Researcher: The target is a virion structural protein: MSLTYSEMIRGQLLTATPTSYYSAPTNASASIQAVTANNPTGAAVVVDLYKVPSGSAADGTTKIASRTVPAGTTVTLFDALNHKLQSGTALFAAGNGCGLNVSGVEYIPE

The starting antibody Fv, numbered sequentially along each chain, is: VH: QVQLVQSGAEVKKPGASVKVSCKAFGYTFTDDIIHWVRQAPGQGLEWVGWIYLEEGITRYAQKFQGRVTMTRDTSISTAYMELSRLRSDDTAVYYCARQAVTGESYFDSWGQGTMVTVSS VL: DIQMTQSPSSVSASVGDRVTIACQASQYIDDRLNWYQQRPGKAPQLLIYKASSLESGVPSRFSGSGSGTDFTLTINSLQPEDFATYYCQQYDSASLTFGGGTKLEIK

Predicted starting complex, target first:
Amino acid sequence: MSLTYSEMIRGQLLTATPTSYYSAPTNASASIQAVTANNPTGAAVVVDLYKVPSGSAADGTTKIASRTVPAGTTVTLFDALNHKLQSGTALFAAGNGCGLNVSGVEYIPE
Amino acid sequence: QVQLVQSGAEVKKPGASVKVSCKAFGYTFTDDIIHWVRQAPGQGLEWVGWIYLEEGITRYAQKFQGRVTMTRDTSISTAYMELSRLRSDDTAVYYCARQAVTGESYFDSWGQGTMVTVSS
Amino acid sequence: DIQMTQSPSSVSASVGDRVTIACQASQYIDDRLNWYQQRPGKAPQLLIYKASSLESGVPSRFSGSGSGTDFTLTINSLQPEDFATYYCQQYDSASLTFGGGTKLEIK
Repeated sequence: MSLTYSEMIRGQLLTATPTSYYSAPTNASASIQAVTANNPTGAAVVVDLYKVPSGSAADGTTKIASRTVPAGTTVTLFDALNHKLQSGTALFAAGNGCGLNVSGVEYIPE
Repeated sequence: QVQLVQSGAEVKKPGASVKVSCKAFGYTFTDDIIHWVRQAPGQGLEWVGWIYLEEGITRYAQKFQGRVTMTRDTSISTAYMELSRLRSDDTAVYYCARQAVTGESYFDSWGQGTMVTVSS
Repeated sequence: DIQMTQSPSSVSASVGDRVTIACQASQYIDDRLNWYQQRPGKAPQLLIYKASSLESGVPSRFSGSGSGTDFTLTINSLQPEDFATYYCQQYDSASLTFGGGTKLEIK
């Protein structure tokens, strides 16, 4: 098992619909280290992040963070930090008009 | 339903400060954004700024930066706007308004307004 | 700041008339525009959000249209309670701005 730093979600513009933007690679796992959401609009927007195992959906049972991002601000989704993803587990997000960045590490077998 | 009730009318001299309150009824004062909007007599609406109630984070219109302070006391469901170094052109009705947190920015509830008169 | 220009500044009309009010943004704002109604001595009330979405409880005689920079509010078959001042407001930028208002008066 080796460790690699990963830009798991690279400057993603979000919509209102929970959408998958990252999946932990086959035969690998991942750990979330940083999550920021920026809201350039004049609306307050709730940004949701979901940790969704293969075969599951982005819903209340898979939501790991939910935070209001006031207009013109950037916030950290603290509740998402240090979550682990097994192989095939996806990150879904929603937050219309916000930019999302997620970085962490991937644990890849040698 | 959300109801916002503001403090009563104020008469101030130039150079003074005024603090207007906005008390929420009918829900818990938590994850909301409260805006302040003013209207001079016979004039249109002017956005002053907002406060995010849960964290106390604020944003002010550039025109008011350095003269306005917005605060809140969540234990009594009340938001405040304080405007300092008052001038005669600050004479206006000051409204508080709740911003819906839906990804769209509109004011779904308004206070009744507080008349602030600045006269020598 | 994004400037919002409303026209006309006032309009006289009779009960039953159709009235159209215009609002123009100084830059592209997509559909991030609201319309408010303010009756004399009262706080503003939301009519339309996101350019064309009618707020709950608002009569269907009100409609909004437009995107980009040019927007309209239309009132079909005016009623006595519709005589008020109407404001547009943009939320594309974190610095919110209102139009100058359009006063709708009874003829």

Modeller: Every structure and binding outcome discussed here is computed rather than measured.

Researcher: Light-chain Tyr91 rests against target Gly42 and Ala43, and its backbone hydrogen-bonds to that of Gly42. Does the Tyr91→Asn variant retain less predicted affinity than the starting design?

Modeller: Yes, it is predicted to retain less, so the starting design stays. The variant cannot be placed reliably on the target. Small, polar asparagine probably lacks the nonpolar surface needed to cover this target loop.

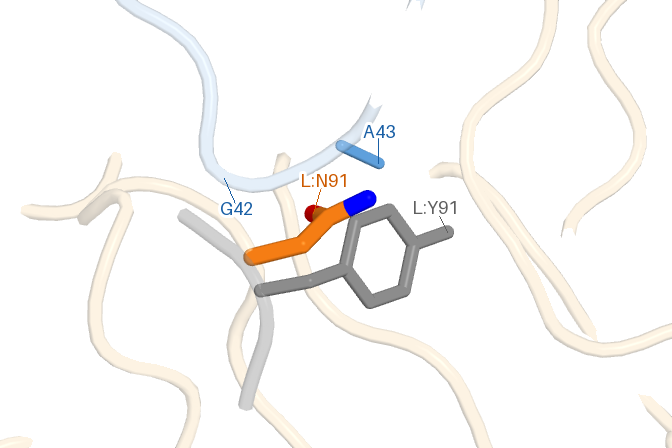
Light-chain Tyr91→Asn beside target Gly42 and Ala43, with the old side chain gray, the new one orange and target residues blue. Dashes in these pictures mark polar contacts in a single prediction; a bond that most other predictions lack is treated as absent in the text.

Researcher: Light-chain Asp92 only grazes target Pro40, Thr41 and Gly42. Does pairing Asp92→Pro with light-chain Tyr91→Asn help or hurt?

Modeller: It hurts predicted binding relative to the starting design, and neither replacement is kept. The binding geometry is again uncertain. Proline restricts the backbone, but asparagine is already unfavorable alone, so proline's share is unclear.

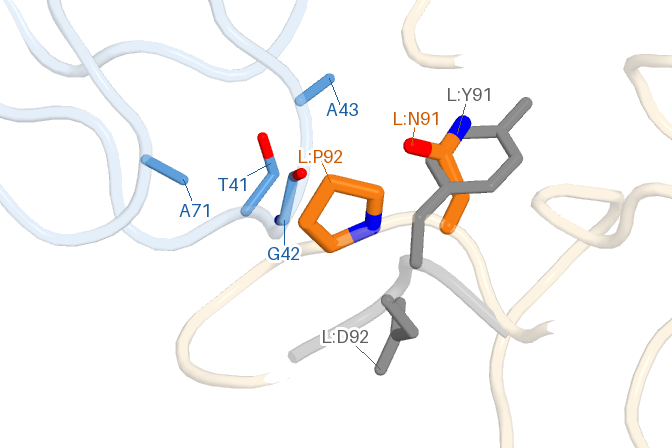
Light-chain Tyr91→Asn and Asp92→Pro, laid onto the earlier pose near target Thr41, Gly42, Ala43 and Ala71.

Researcher: Heavy-chain Gln99 brushes target Gly42, Ala43 and Ala44. For a variant combining Gln99→Glu with light-chain Asp92→Phe, which way does binding move, if at all?

Modeller: Sharply upward in the prediction, and both replacements enter the best design so far. Heavy-chain Glu99 hydrogen-bonds to the backbone of target Ala44, and light-chain Ser93 gains a backbone-to-backbone hydrogen bond with target Gly42. Light-chain Phe92 still makes only marginal contact. A carboxylate is a good acceptor for a backbone NH, which may explain the gain, although neither replacement is tested alone.

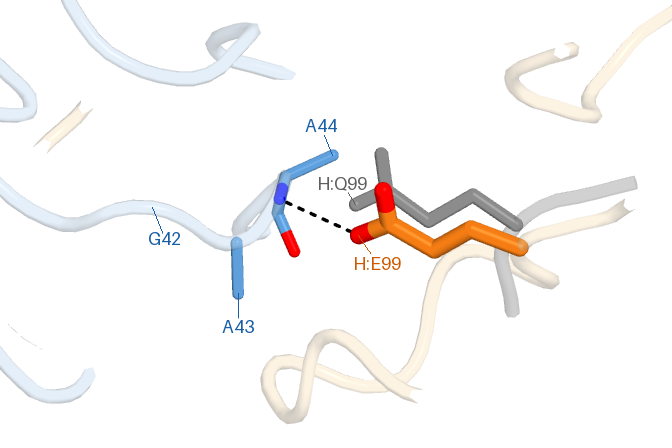
Heavy-chain Gln99→Glu beside target Gly42, Ala43 and Ala44.

Researcher: Heavy-chain Tyr52 lies against target Thr68 and Pro70. In which direction is Tyr52→Thr predicted to shift affinity?

Modeller: Downward; affinity is expected to drop, so tyrosine stays. Threonine keeps the contact with target Pro70 but loses Thr68. It seems too short to span both as the aromatic ring does.

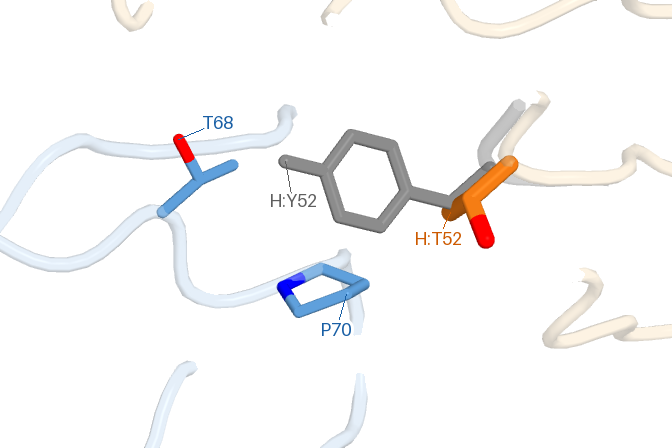
Heavy-chain Tyr52→Thr beside target Thr68 and Pro70.

Researcher: Light-chain Ala94 sits against target Ala71. If I introduce Ala94→Asp, does binding go down?

Modeller: Yes, predicted binding drops, and alanine is retained. Aspartate touches both Ala71 and Gly72 of the target, but light-chain Ser93 loses its backbone bond to target Gly42. A charge is probably poorly accommodated against these uncharged residues and may disturb the neighboring backbone.

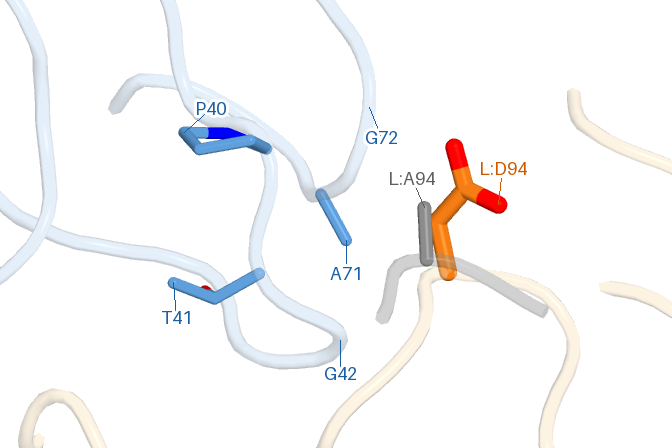
Light-chain Ala94→Asp with target Pro40, Thr41, Gly42, Ala71 and Gly72.

Researcher: Heavy-chain Ala100 and Tyr106 have no consistent contact with the target. Does a variant with Ala100→Tyr and Tyr106→Gly retain less affinity than the best design so far?

Modeller: No, it is predicted to hold more, and both replacements carry forward. Neither new residue touches the target steadily. Elsewhere, heavy-chain Glu104 gains a hydrogen bond to target Asn96, while heavy-chain Ser105 loses its bond to target Gly42 and its contact with Ala43. Light-chain Ala94 also leaves target Ala71. The third heavy-chain binding loop may be rearranging, but the contacts do not clearly explain the gain or assign it to either replacement.

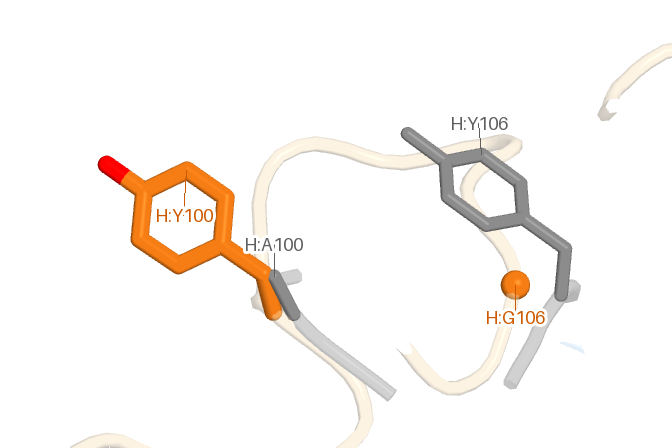
Heavy-chain Ala100→Tyr and Tyr106→Gly, with no target residue close enough to be drawn.

Researcher: Back at heavy-chain Tyr52, which spans target Thr68 and Pro70, does Tyr52→Ser help or hurt?

Modeller: It hurts modelled binding and is set aside. Serine has no steady hold on either target residue. It keeps a hydroxyl group, which suggests that a hydroxyl without the ring's reach and surface is insufficient.

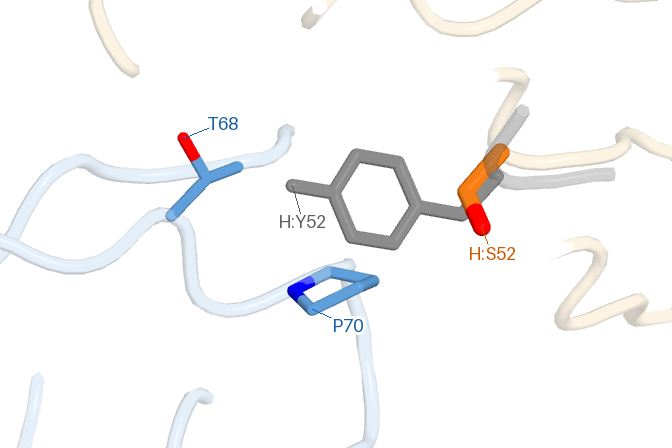
Heavy-chain Tyr52→Ser beside target Thr68 and Pro70.

Researcher: Heavy-chain Gly103 skims target Ala44 and Val45, and light-chain Arg32 leans on target Thr41. With heavy-chain Gly103→Leu and light-chain Arg32→Tyr together, what is the direction of any change?

Modeller: Steeply downward: predicted binding deteriorates, and neither is kept. No dependable arrangement of the complex emerges. Leucine might crowd or stiffen the loop, or tyrosine might fit poorly beside target Thr41, but these possibilities cannot be separated.

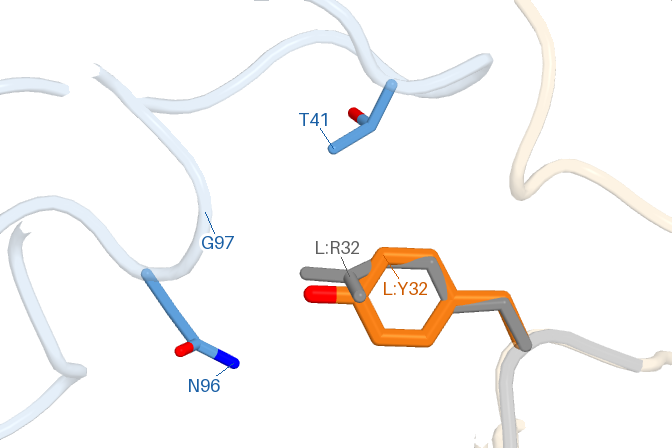
Light-chain Arg32→Tyr, laid onto the earlier pose near target Thr41, Asn96 and Gly97.

Researcher: Light-chain Tyr91 still covers target Gly42 and Ala43, with its backbone bond to Gly42. Which way should Tyr91→Leu shift affinity?

Modeller: Neither way; predicted affinity is about the same, and tyrosine stays. Leucine preserves the backbone bond and the contact with target Gly42, though it loses Ala43. Taken with the asparagine result, this suggests that hydrophobic bulk over Gly42 matters more than aromaticity.

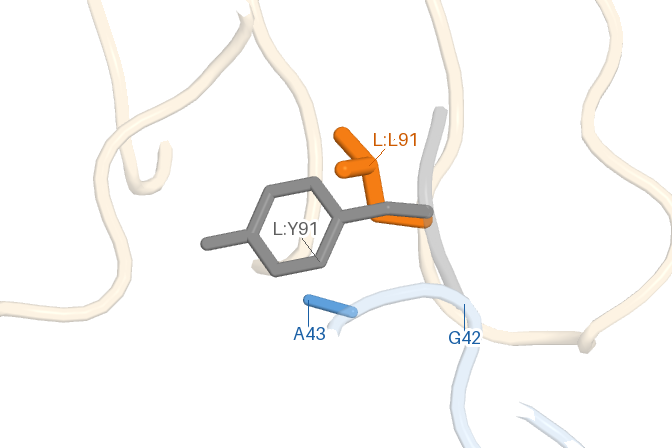
Light-chain Tyr91→Leu beside target Gly42 and Ala43.

Researcher: Light-chain Leu96 also presses against target Gly42. If I introduce Leu96→Asp, does binding go down?

Modeller: Yes, computed binding falls a long way, so leucine remains. Aspartate hardly reaches target Gly42. The replacement probably removes nonpolar cover from the glycine while putting a charge where it is costly to shed water.

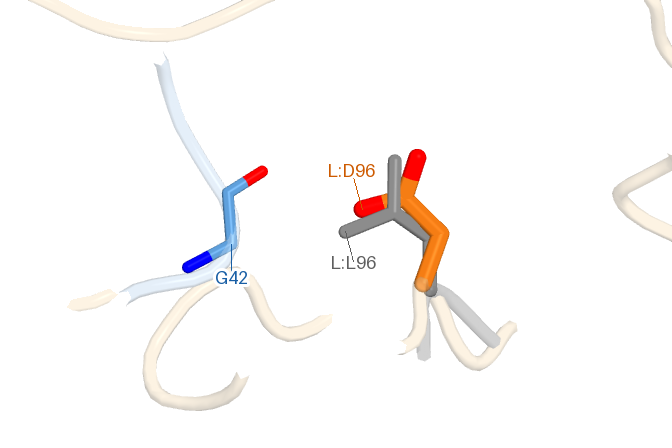
Light-chain Leu96→Asp beside target Gly42.

Researcher: Heavy-chain Arg59 hydrogen-bonds to the backbone of target Gly72, and light-chain Arg32 contacts target Thr41. Does a variant with heavy-chain Arg59→Leu and light-chain Arg32→Lys retain less affinity?

Modeller: Yes, far less in the prediction, and both arginines stay. Leucine loses the hydrogen bond and just brushes target Ala71, while lysine leaves target Thr41 and only grazes Asn96. Light-chain Ala94 regains target Ala71, but light-chain Ser93 loses its backbone bond to target Gly42. Arginine's reach and broad, hydrogen-bonding tip may matter at either position or both.

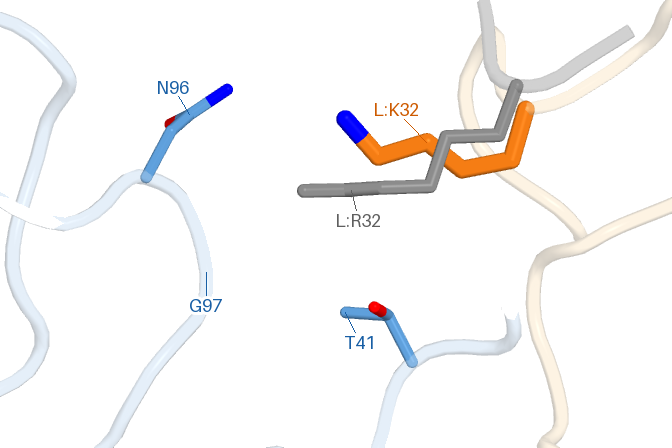
Light-chain Arg32→Lys with target Thr41, Asn96 and Gly97.

Researcher: Light-chain Tyr91 and Ser93 both bond to target Gly42 backbone to backbone, and the tyrosine also lies over Gly42 and Ala43. Does Tyr91→Arg with Ser93→Thr help or hurt?

Modeller: It hurts predicted binding badly, and the pair is dropped. The variant's position on the target is too uncertain to assign contacts. A charge at light-chain position 91 would conflict with its apparent hydrophobic preference, though branched threonine could also distort the loop.

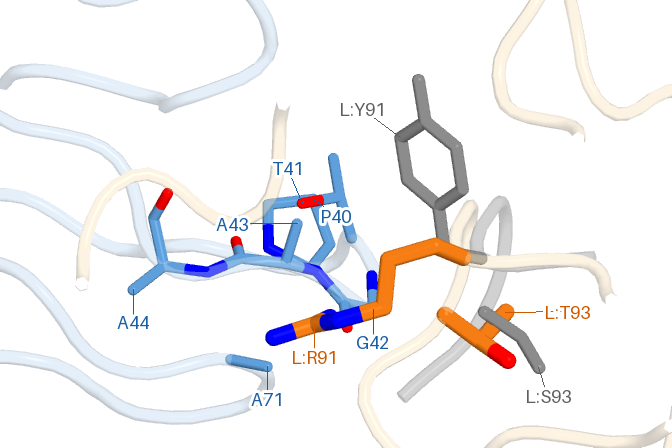
Light-chain Tyr91→Arg and Ser93→Thr, laid onto the earlier pose near target Pro40 through Ala44 and Ala71.

Researcher: Heavy-chain Glu55 forms a salt bridge with target Arg67. Heavy-chain Glu99 touches target Ala43 and bonds to the backbone of Ala44. For Glu55→Thr with Glu99→Tyr, which way does binding move, if at all?

Modeller: Strongly downward in the prediction, so both glutamates remain. There is no trustworthy model of the new contacts. Threonine cannot form a salt bridge, and tyrosine may be too bulky for the space beside target Ala44. Either could contribute.

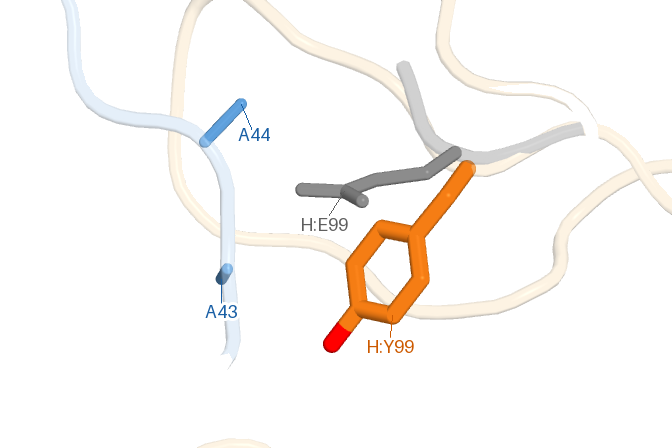
Heavy-chain Glu99→Tyr, laid onto the earlier pose near target Ala43 and Ala44.

Researcher: Heavy-chain Tyr52→His puts a different ring where tyrosine meets target Thr68 and Pro70. In which direction does that shift affinity?

Modeller: Downward; affinity is expected to fall, and tyrosine is kept. Histidine touches target Pro70 but loses Thr68. Threonine, serine and histidine all give up that contact, so the position seems to need a side chain large enough to bridge both residues.

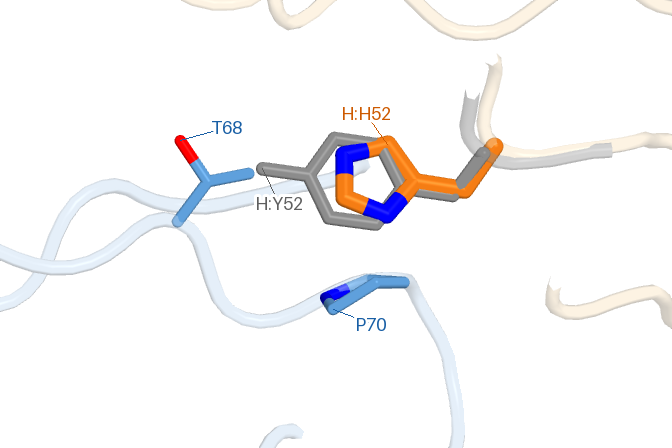
Heavy-chain Tyr52→His beside target Thr68 and Pro70.

Researcher: Heavy-chain Thr102 makes no lasting contact with the target. If I introduce Thr102→Gly, does binding go down?

Modeller: No, predicted binding goes up, and this becomes the best design so far. The glycine forms a backbone-to-backbone hydrogen bond with target Ala44. Light-chain Ala94 regains target Ala71, while heavy-chain Trp50 loses target Thr73. Removing the side chain probably lets the loop bend or approach closely enough to pair with the target's backbone.

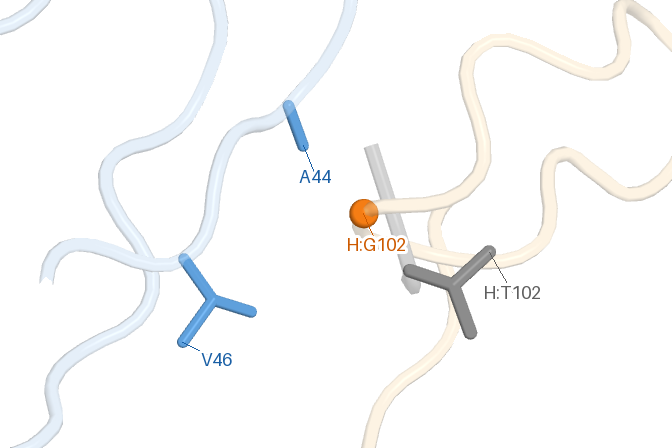
Heavy-chain Thr102→Gly beside target Ala44 and Val46.

Researcher: Heavy-chain Glu55 pairs with target Arg67, while light-chain Phe92 only skims target Pro40, Thr41 and Gly42. Does a variant with heavy-chain Glu55→Met and light-chain Phe92→Arg retain less affinity?

Modeller: Yes, it is predicted to retain less, and neither is adopted. Methionine has no stable target contact, and the new arginine stays as peripheral as phenylalanine. The lost salt bridge is a plausible cause, but an effect of the light-chain replacement cannot be excluded.

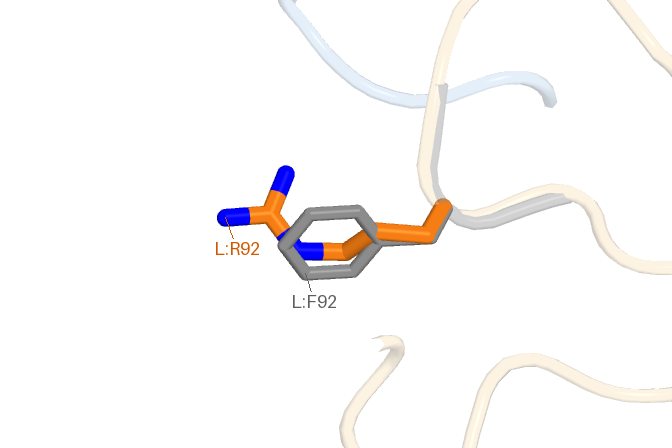
Light-chain Phe92→Arg, with no target residue close enough to be drawn.

Researcher: Which design is best overall?

Modeller: The one carrying heavy-chain Gln99→Glu, Ala100→Tyr, Thr102→Gly and Tyr106→Gly, with light-chain Asp92→Phe. Its predicted binding is far better than the starting design's, and its interface is modelled with confidence. Its sequence is: VH: QVQLVQSGAEVKKPGASVKVSCKAFGYTFTDDIIHWVRQAPGQGLEWVGWIYLEEGITRYAQKFQGRVTMTRDTSISTAYMELSRLRSDDTAVYYCAREYVGGESGFDSWGQGTMVTVSS VL: DIQMTQSPSSVSASVGDRVTIACQASQYIDDRLNWYQQRPGKAPQLLIYKASSLESGVPSRFSGSGSGTDFTLTINSLQPEDFATYYCQQYFSASLTFGGGTKLEIK

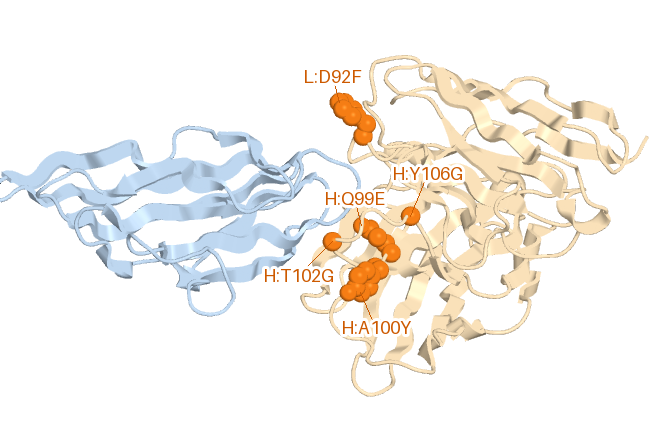
The whole final complex, with the target pale blue, the binder pale orange and side chains that differ from the start as orange spheres.

Researcher: What does this target want from a binder?

Modeller: The predictions favor gripping the backbone of the target loop from Gly42 to Ala44, which offers little side-chain surface. Light-chain residues 91 and 93 bond through their backbones to target Gly42, while heavy-chain Glu99 and a compact, flexible Gly102 bond to target Ala44. Around those bonds, the predictions favor nonpolar cover: tyrosine or leucine at light-chain position 91 and leucine at 96.

On the neighboring patch, they favor the large aromatic heavy-chain Tyr52 across target Thr68 and Pro70, acidic heavy-chain Glu55 opposite target Arg67, and small, neutral light-chain Ala94 beside target Ala71. Heavy-chain Asp31 and Glu104 add hydrogen bonds to target Thr68 and Asn96 respectively, and heavy-chain Ile33, Trp50 and Val101 add nonpolar contact.

Support for heavy-chain Glu55, Arg59, Glu99, Tyr100 and Gly106, and for light-chain Arg32 and Phe92, comes only from paired replacements, so their individual worth is less certain. The predictions argue against shrinking heavy-chain Tyr52, putting asparagine at light-chain position 91, or introducing aspartate at light-chain positions 94 and 96.